# Designing a minibinder for a stramenopile E2 enzyme

How can a helix cover an oily patch while accommodating the charged side chains and exposed backbone around it? That is the problem posed by this site on an E2 ubiquitin-conjugating enzyme from Stramenopiles. Every structure and binding outcome here is computed, not measured.

Target: MSVLQRIARELRKLATSPLDGINVIVNEEDLTDIQAEIAGPAQTPYEGGVFRCKLVLSNDFPNTPPRGFFLTKIFHPNVSANGDICVNTLKRDWDASLGMSHILQVIRCLLIIPFPESALNEDASKLFLESYDDYFKRARLMTSIHAMRKCAAGSGSSSSSREIAIETKEKENASGGADASMTSRPAVKPKLTKKKSERKKNLKRL

Starting binder: QEEEDERRRRRERLFRRFFRRALRFMRELGGPDSEEAREIEELFKNNPNFKGFEELERLFYRFLRRFDRRRQRRRQ

Modelled complex:
Amino acid sequence: MSVLQRIARELRKLATSPLDGINVIVNEEDLTDIQAEIAGPAQTPYEGGVFRCKLVLSNDFPNTPPRGFFLTKIFHPNVSANGDICVNTLKRDWDASLGMSHILQVIRCLLIIPFPESALNEDASKLFLESYDDYFKRARLMTSIHAMRKCAAGSGSSSSSREIAIETKEKENASGGADASMTSRPAVKPKLTKKKSERKKNLKRL
Amino acid sequence: QEEEDERRRRRERLFRRFFRRALRFMRELGGPDSEEAREIEELFKNNPNFKGFEELERLFYRFLRRFDRRRQRRRQ
Repeated sequence: MSVLQRIARELRKLATSPLDGINVIVNEEDLTDIQAEIAGPAQTPYEGGVFRCKLVLSNDFPNTPPRGFFLTKIFHPNVSANGDICVNTLKRDWDASLGMSHILQVIRCLLIIPFPESALNEDASKLFLESYDDYFKRARLMTSIHAMRKCAAGSGSSSSSREIAIETKEKENASGGADASMTSRPAVKPKLTKKKSERKKNLKRL
Repeated sequence: QEEEDERRRRRERLFRRFFRRALRFMRELGGPDSEEAREIEELFKNNPNFKGFEELERLFYRFLRRFDRRRQRRRQ
């Protein structure tokens, strides 16, 4: 069975038997681009957040495990500043019969039960062990900043995210700007012409 | 001295919190009477020196492997 056939089979199994709290995102133009959204588990500082992650398959997949990366910024003992996810036991206990569902479950488990002795973020690990309340506050703050937007692109490097924000502002303007200086509707639409040039404006994201 | 003892007590309280959280999570995934959750409870009872997050990590990964294998077989 080719690697692509195996990937397609695993993606079909994930679609027909979804994992709790994990939404797999399929790129039909590139099946090796494997991403998922993980809901922040209840009773964790990640609750209410949605965390985008990516699996990077090795050249030797499935004989060696994929690597995992959070694309959404997160304050967590087992996640580096670059988003690398530490799963030390994965290399030791991996075999080819395990799959992407296993990795995704491990990643969700780390949000529920951090393993501070395998830390990639030393500041988070120290706070977790020595001042759990301070760890919780910082992780909660990072969740509120980076993980509570609807855009799947995560925190912010995507043009799509910006366009969404811009569109939201234009809607507010439109509803507020009916014309003559954007007052009530019946009268005011005229002034804020939309034109525009910047329709490109839509184009000209500056 | 006193700071070291307090640090140890904080780690013990934290470990117990996360041990209970791990048990709850396993029961939610495998059901209230799952064999894996009972095995972990018995390991904790039979090993009073069981105190490390590393050992909790190993037990939890073993649970996830068994759960994932059962899930894959039931989908055939």

Each trial is compared with the baseline, the best design so far. Contacts come from the binder's first and third helices.

## R11N, R21K and F60Y

Would these replacements tighten or loosen the predicted grip? Loosen it greatly, so the baseline stays.

Originally, binder Arg11 rests on target Leu129, binder Arg21 hydrogen-bonds to the backbone of target Gln43 and Ile112, and binder Phe60 lies against target Cys109 and Ile113. The variant has no reliable modeled placement, so no single replacement can be blamed.

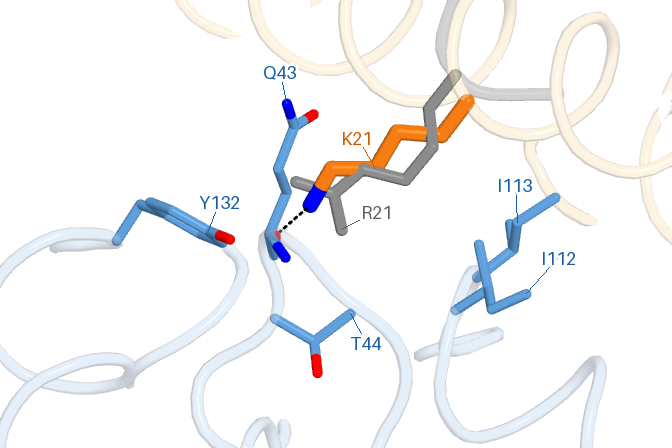
R21K near target Gln43 and Ile112, with the old side chain gray, the new one orange and the target blue. The close-ups each come from a single predicted structure, whose polar contacts are dashed; the text counts only contacts that most of the models share.

## R21Q, E57Q and D68T

Is this variant predicted to bind more strongly? Yes, and it becomes the baseline.

Binder Gln21 gives up arginine's backbone bonds but still touches target Ile112. Binder Gln57 keeps target Phe115 and adds Thr89. At binder position 68, threonine trades a hydrogen bond to target Ser101 for one to His102, and reaches Leu98. Neutral side chains may be cheaper to bury here, though their contributions cannot be separated.

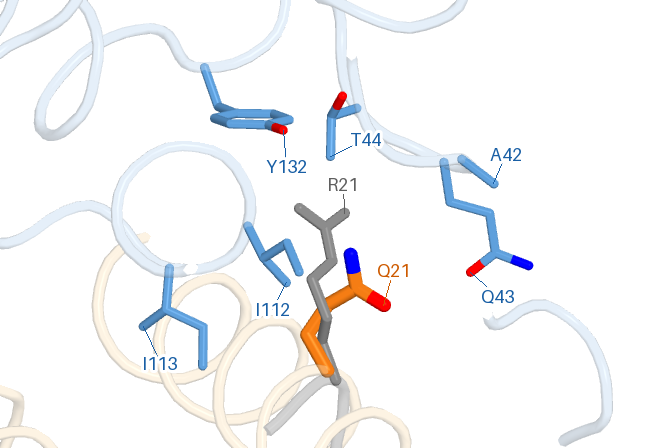
R21Q near target Gln43 and Ile112.

## F25Y, E28N and F53M

Which is predicted to bind more tightly, this variant or the baseline? The baseline, which stays.

Binder Tyr25 covers target Cys109 and Ile112 as phenylalanine does, and position 28 makes no lasting contact either way. Binder Phe53 sits against target Phe128, whereas methionine only grazes Ile113. Losing that ring is a plausible cause.

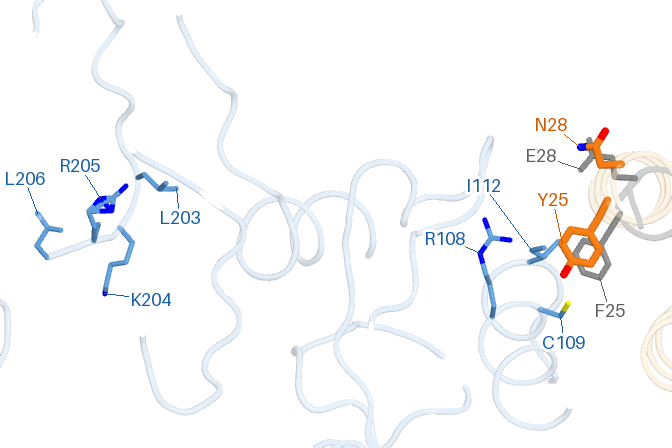
F25Y and E28N, with target Cys109 and Ile112.

## L23F and R27W

Tighter or looser predicted binding after these replacements? Looser, and both are dropped.

Neither binder position holds a contact before or after, although binder Ala22 now meets target Ile113. The contacts do not explain the decline.

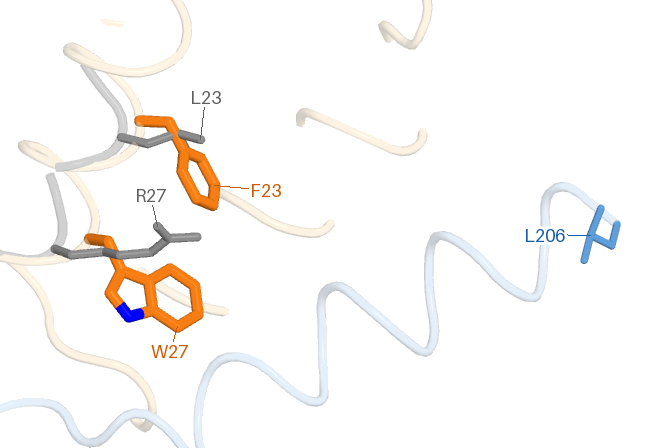
L23F and R27W, with target Leu206.

## R17F

What is the net effect of R17F on predicted binding? Essentially none; the baseline stands.

Binder Arg17 lies along target Tyr132, while phenylalanine only brushes it. Binder contacts with target Leu129 and Ser17 also lapse.

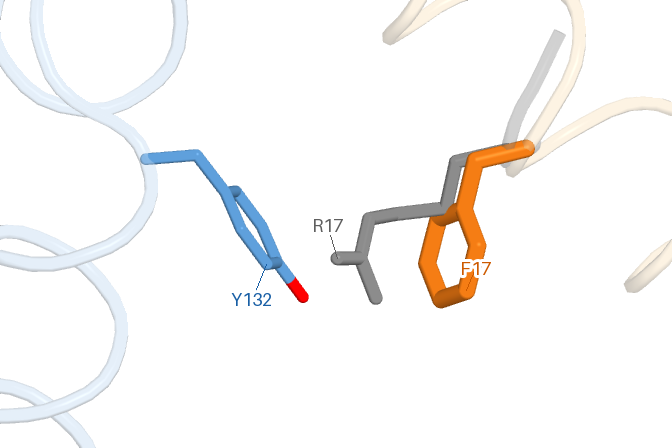
R17F beside target Tyr132.

## F53Y

Does F53Y compromise predicted binding? No, it improves it and joins the baseline.

Binder residue 53 leaves target Phe128 for Ile113 and Pro116, and its new hydroxyl bonds to the backbone of Pro114. Binder Tyr61 also gains backbone bonds to target Cys109 and Leu110, while the first helix loses some contacts. Tyrosine probably suits this loop because it both covers nonpolar surface and satisfies exposed backbone.

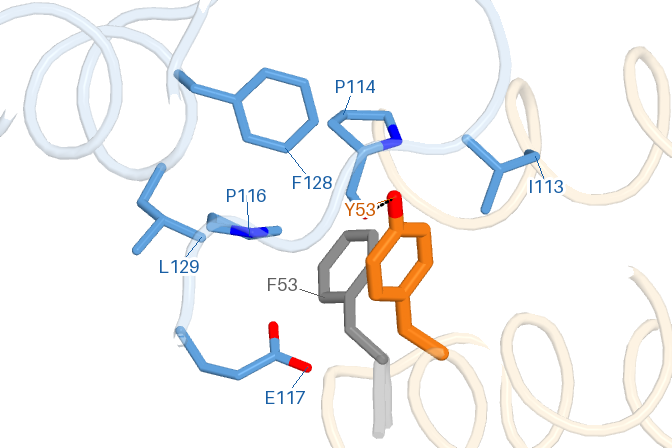
F53Y near target Ile113, Pro114 and Pro116.

## R17F, F18L and R75Q

Would this combination tighten or loosen the modeled grip? Tighten it, so all three carry forward.

Binder Phe17 replaces arginine's hydrogen bond to target Tyr132 with packing. Binder Leu18 keeps target Ile113 and Phe128 but releases Tyr132, and binder Gln75 keeps target Lys13 but releases Ser17. Since R17F alone made little difference earlier, the smaller neighbor may give its ring room, but that is an inference.

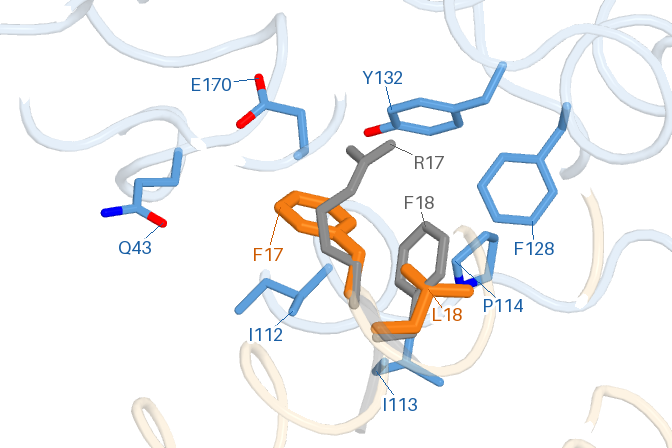
F18L and R17F near target Ile113, Phe128 and Tyr132.

## R69L

Is the R69L variant predicted to bind more strongly? No, it appears comparable and is set aside.

Binder Leu69 retains contact with target Leu98 but forfeits arginine's salt bridge to Asp95. An exposed ion pair competes with water, which may explain the low cost.

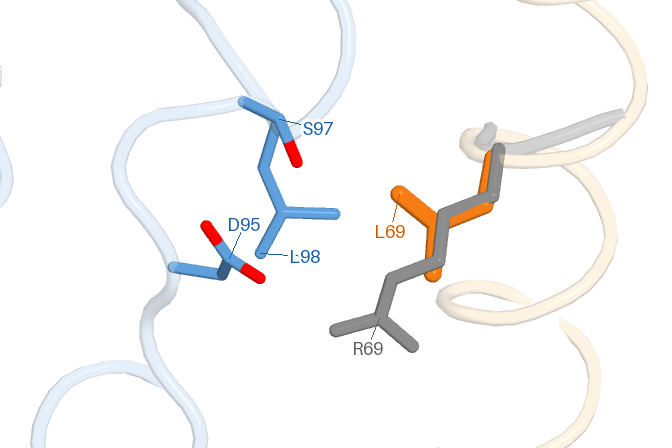
R69L near target Asp95, Ser97 and Leu98.

## R11L and L64V

Between this variant and the baseline, which is expected to bind more tightly? The variant, which takes over.

Binder Leu11 stays against target Leu129 without arginine's backbone bond. At binder position 64, valine keeps target Cys109 and exchanges Val106 for His102 and Gln105. Leucine against leucine is a natural match, and compact valine may fit the target helix better, but neither is tested alone.

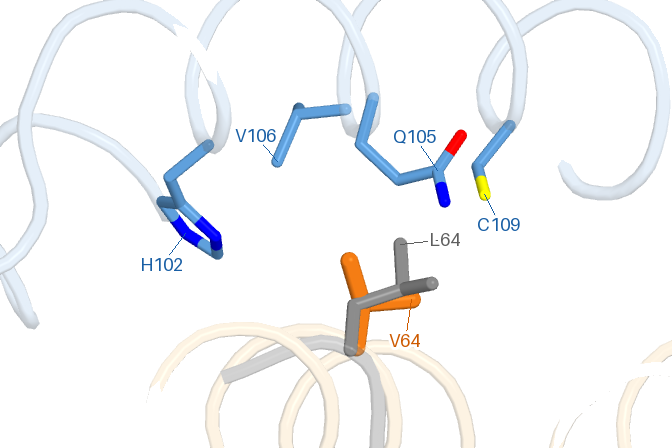
L64V near target His102, Gln105, Val106 and Cys109, with the old binder laid onto the new pose.

## R10E and L18F

Tighter or looser modeled binding with this pair? Looser; the baseline remains.

Binder Glu10 loses arginine's bond to the backbone of target Glu130 and puts negative charge near an acidic residue. Binder Phe18 regains target Tyr132, but binder Leu14 loses target Phe128. Either charge or crowding could be responsible.

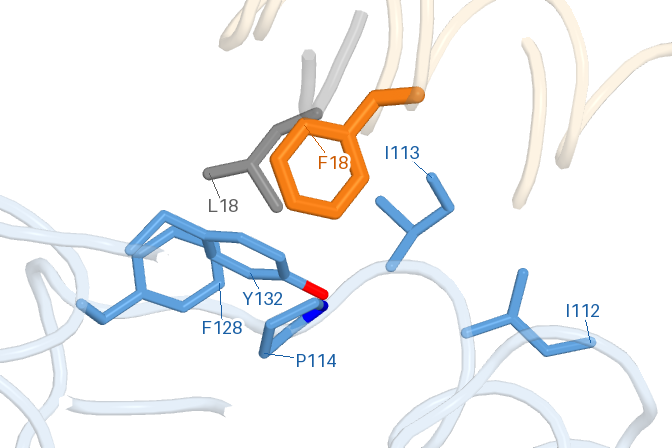
L18F near target Ile113, Phe128 and Tyr132.

## L11I and F44L

What net change in binding is predicted for these replacements? None to speak of, and neither is kept.

Binder Ile11 touches target Leu129 more lightly than leucine does, which appears tolerable. Position 44, in the binder's second helix, has no lasting target contact in either form.

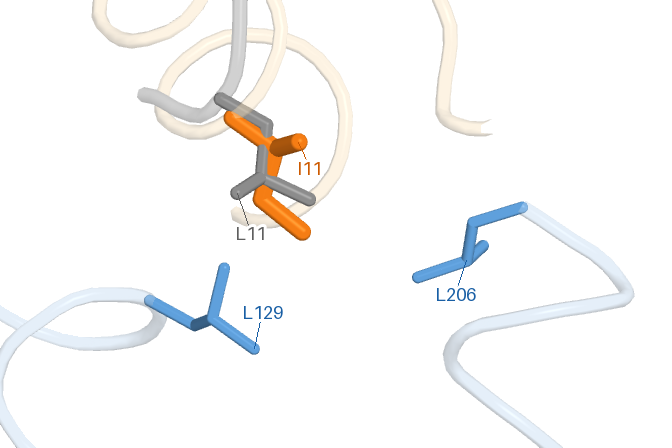
L11I with target Leu129 and Leu206.

## R69H and Q76R

Do these replacements compromise predicted binding? No, the variant roughly matches the baseline, which stays.

Binder His69 keeps target Leu98 but loses arginine's links to Asp95 and Ser97, again suggesting they are dispensable. The binder's terminal residue 76 remains unengaged.

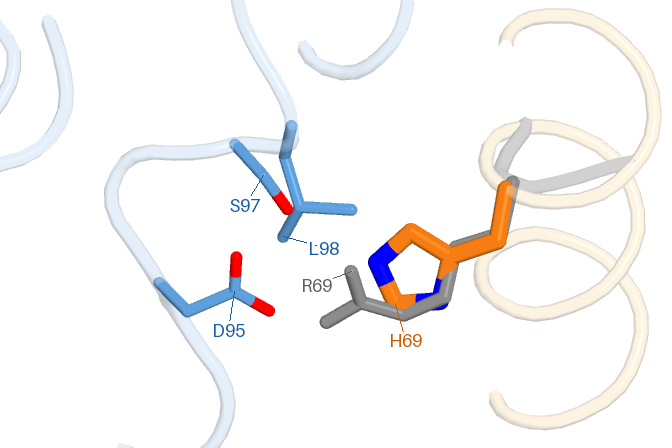
R69H near target Asp95, Ser97 and Leu98.

## R71E

Would R71E tighten or loosen the predicted grip? Neither, likely, so the baseline holds.

Binder Arg71 bonds to the backbone of target Ser17 and touches Leu19; glutamate does neither. This edge of the interface apparently contributes little.

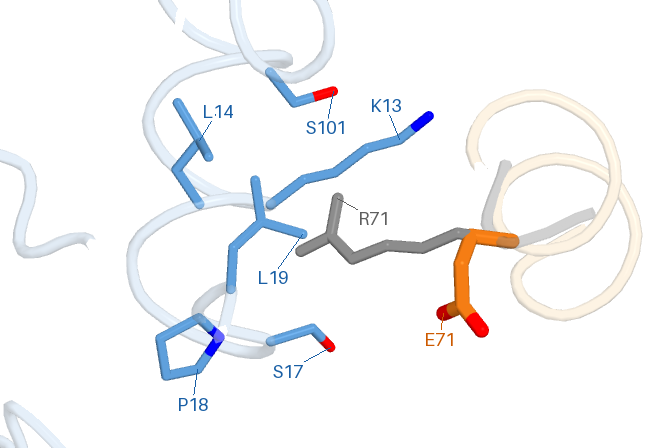
R71E near target Ser17 and Leu19.

## R13A, E42R and R69L

Is stronger binding predicted for this variant? No, it looks comparable and is not adopted.

Binder positions 13 and 42 have no lasting target contacts before or after. Binder Leu69 again keeps target Leu98 while dropping the polar links to Asp95 and Ser97.

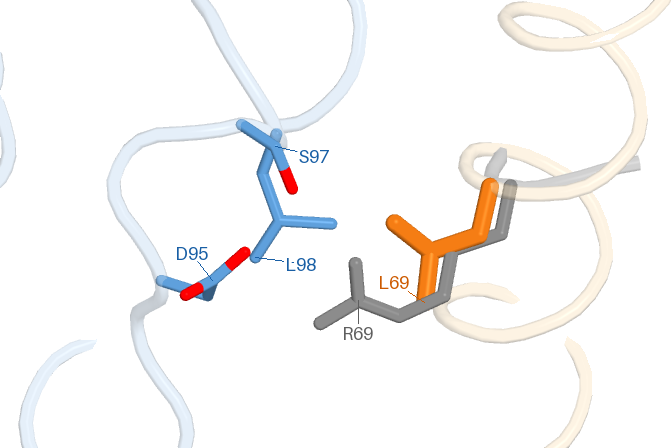
R69L with target Asp95, Ser97 and Leu98.

## L14D, L18R and F19R

Compare this variant with the baseline: which is predicted to bind more tightly? The baseline, by a wide margin.

Binder Asp14 keeps target Tyr132 but loses Phe128. Binder Arg18 adds a backbone bond to target Phe128 but loses Ile113. Pushing charges into this oily patch probably costs more than that bond repays. Binder position 19 makes no lasting target contact, though losing its ring could disturb the fold.

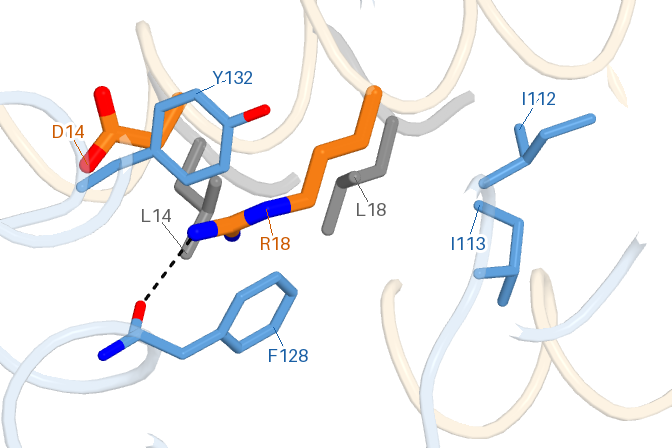
L18R and L14D near target Ile113, Phe128 and Tyr132.

## The resulting design

The best design carries R11L, R17F, F18L, R21Q, F53Y, E57Q, L64V, D68T and R75Q. It is predicted to bind far better than the start, with a confidently modeled interface.

Final binder: QEEEDERRRRLERLFRFLFRQALRFMRELGGPDSEEAREIEELFKNNPNFKGYEELQRLFYRFVRRFTRRRQRRQQ

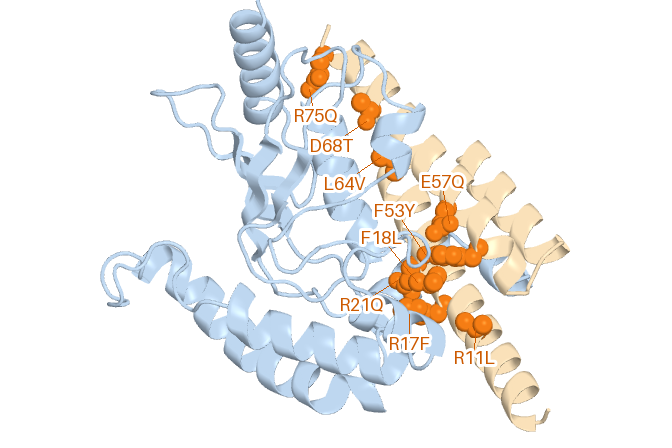
The final complex, with the target pale blue, the binder pale orange and changed side chains as orange spheres.

## What this target wants

The predictions favor nonpolar cover for target Ile113, Phe128, Leu129 and Tyr132, supplied by binder Leu11, Leu14, Phe17 and Leu18. Binder Phe25 and Phe60 extend that cover over target Cys109.

The clearest single preference is binder Tyr53, which bonds to target backbone, as Tyr61 does. Neutral Gln21 and Gln57 and compact Val64 and Thr68 are favored within their combinations. Binder positions 69 and 71 tolerate losing their polar contacts.

The predictions argue against charges at binder positions 14 and 18, glutamate at 10, methionine at 53 and added bulk at 23 and 27, although each was tested only alongside other replacements.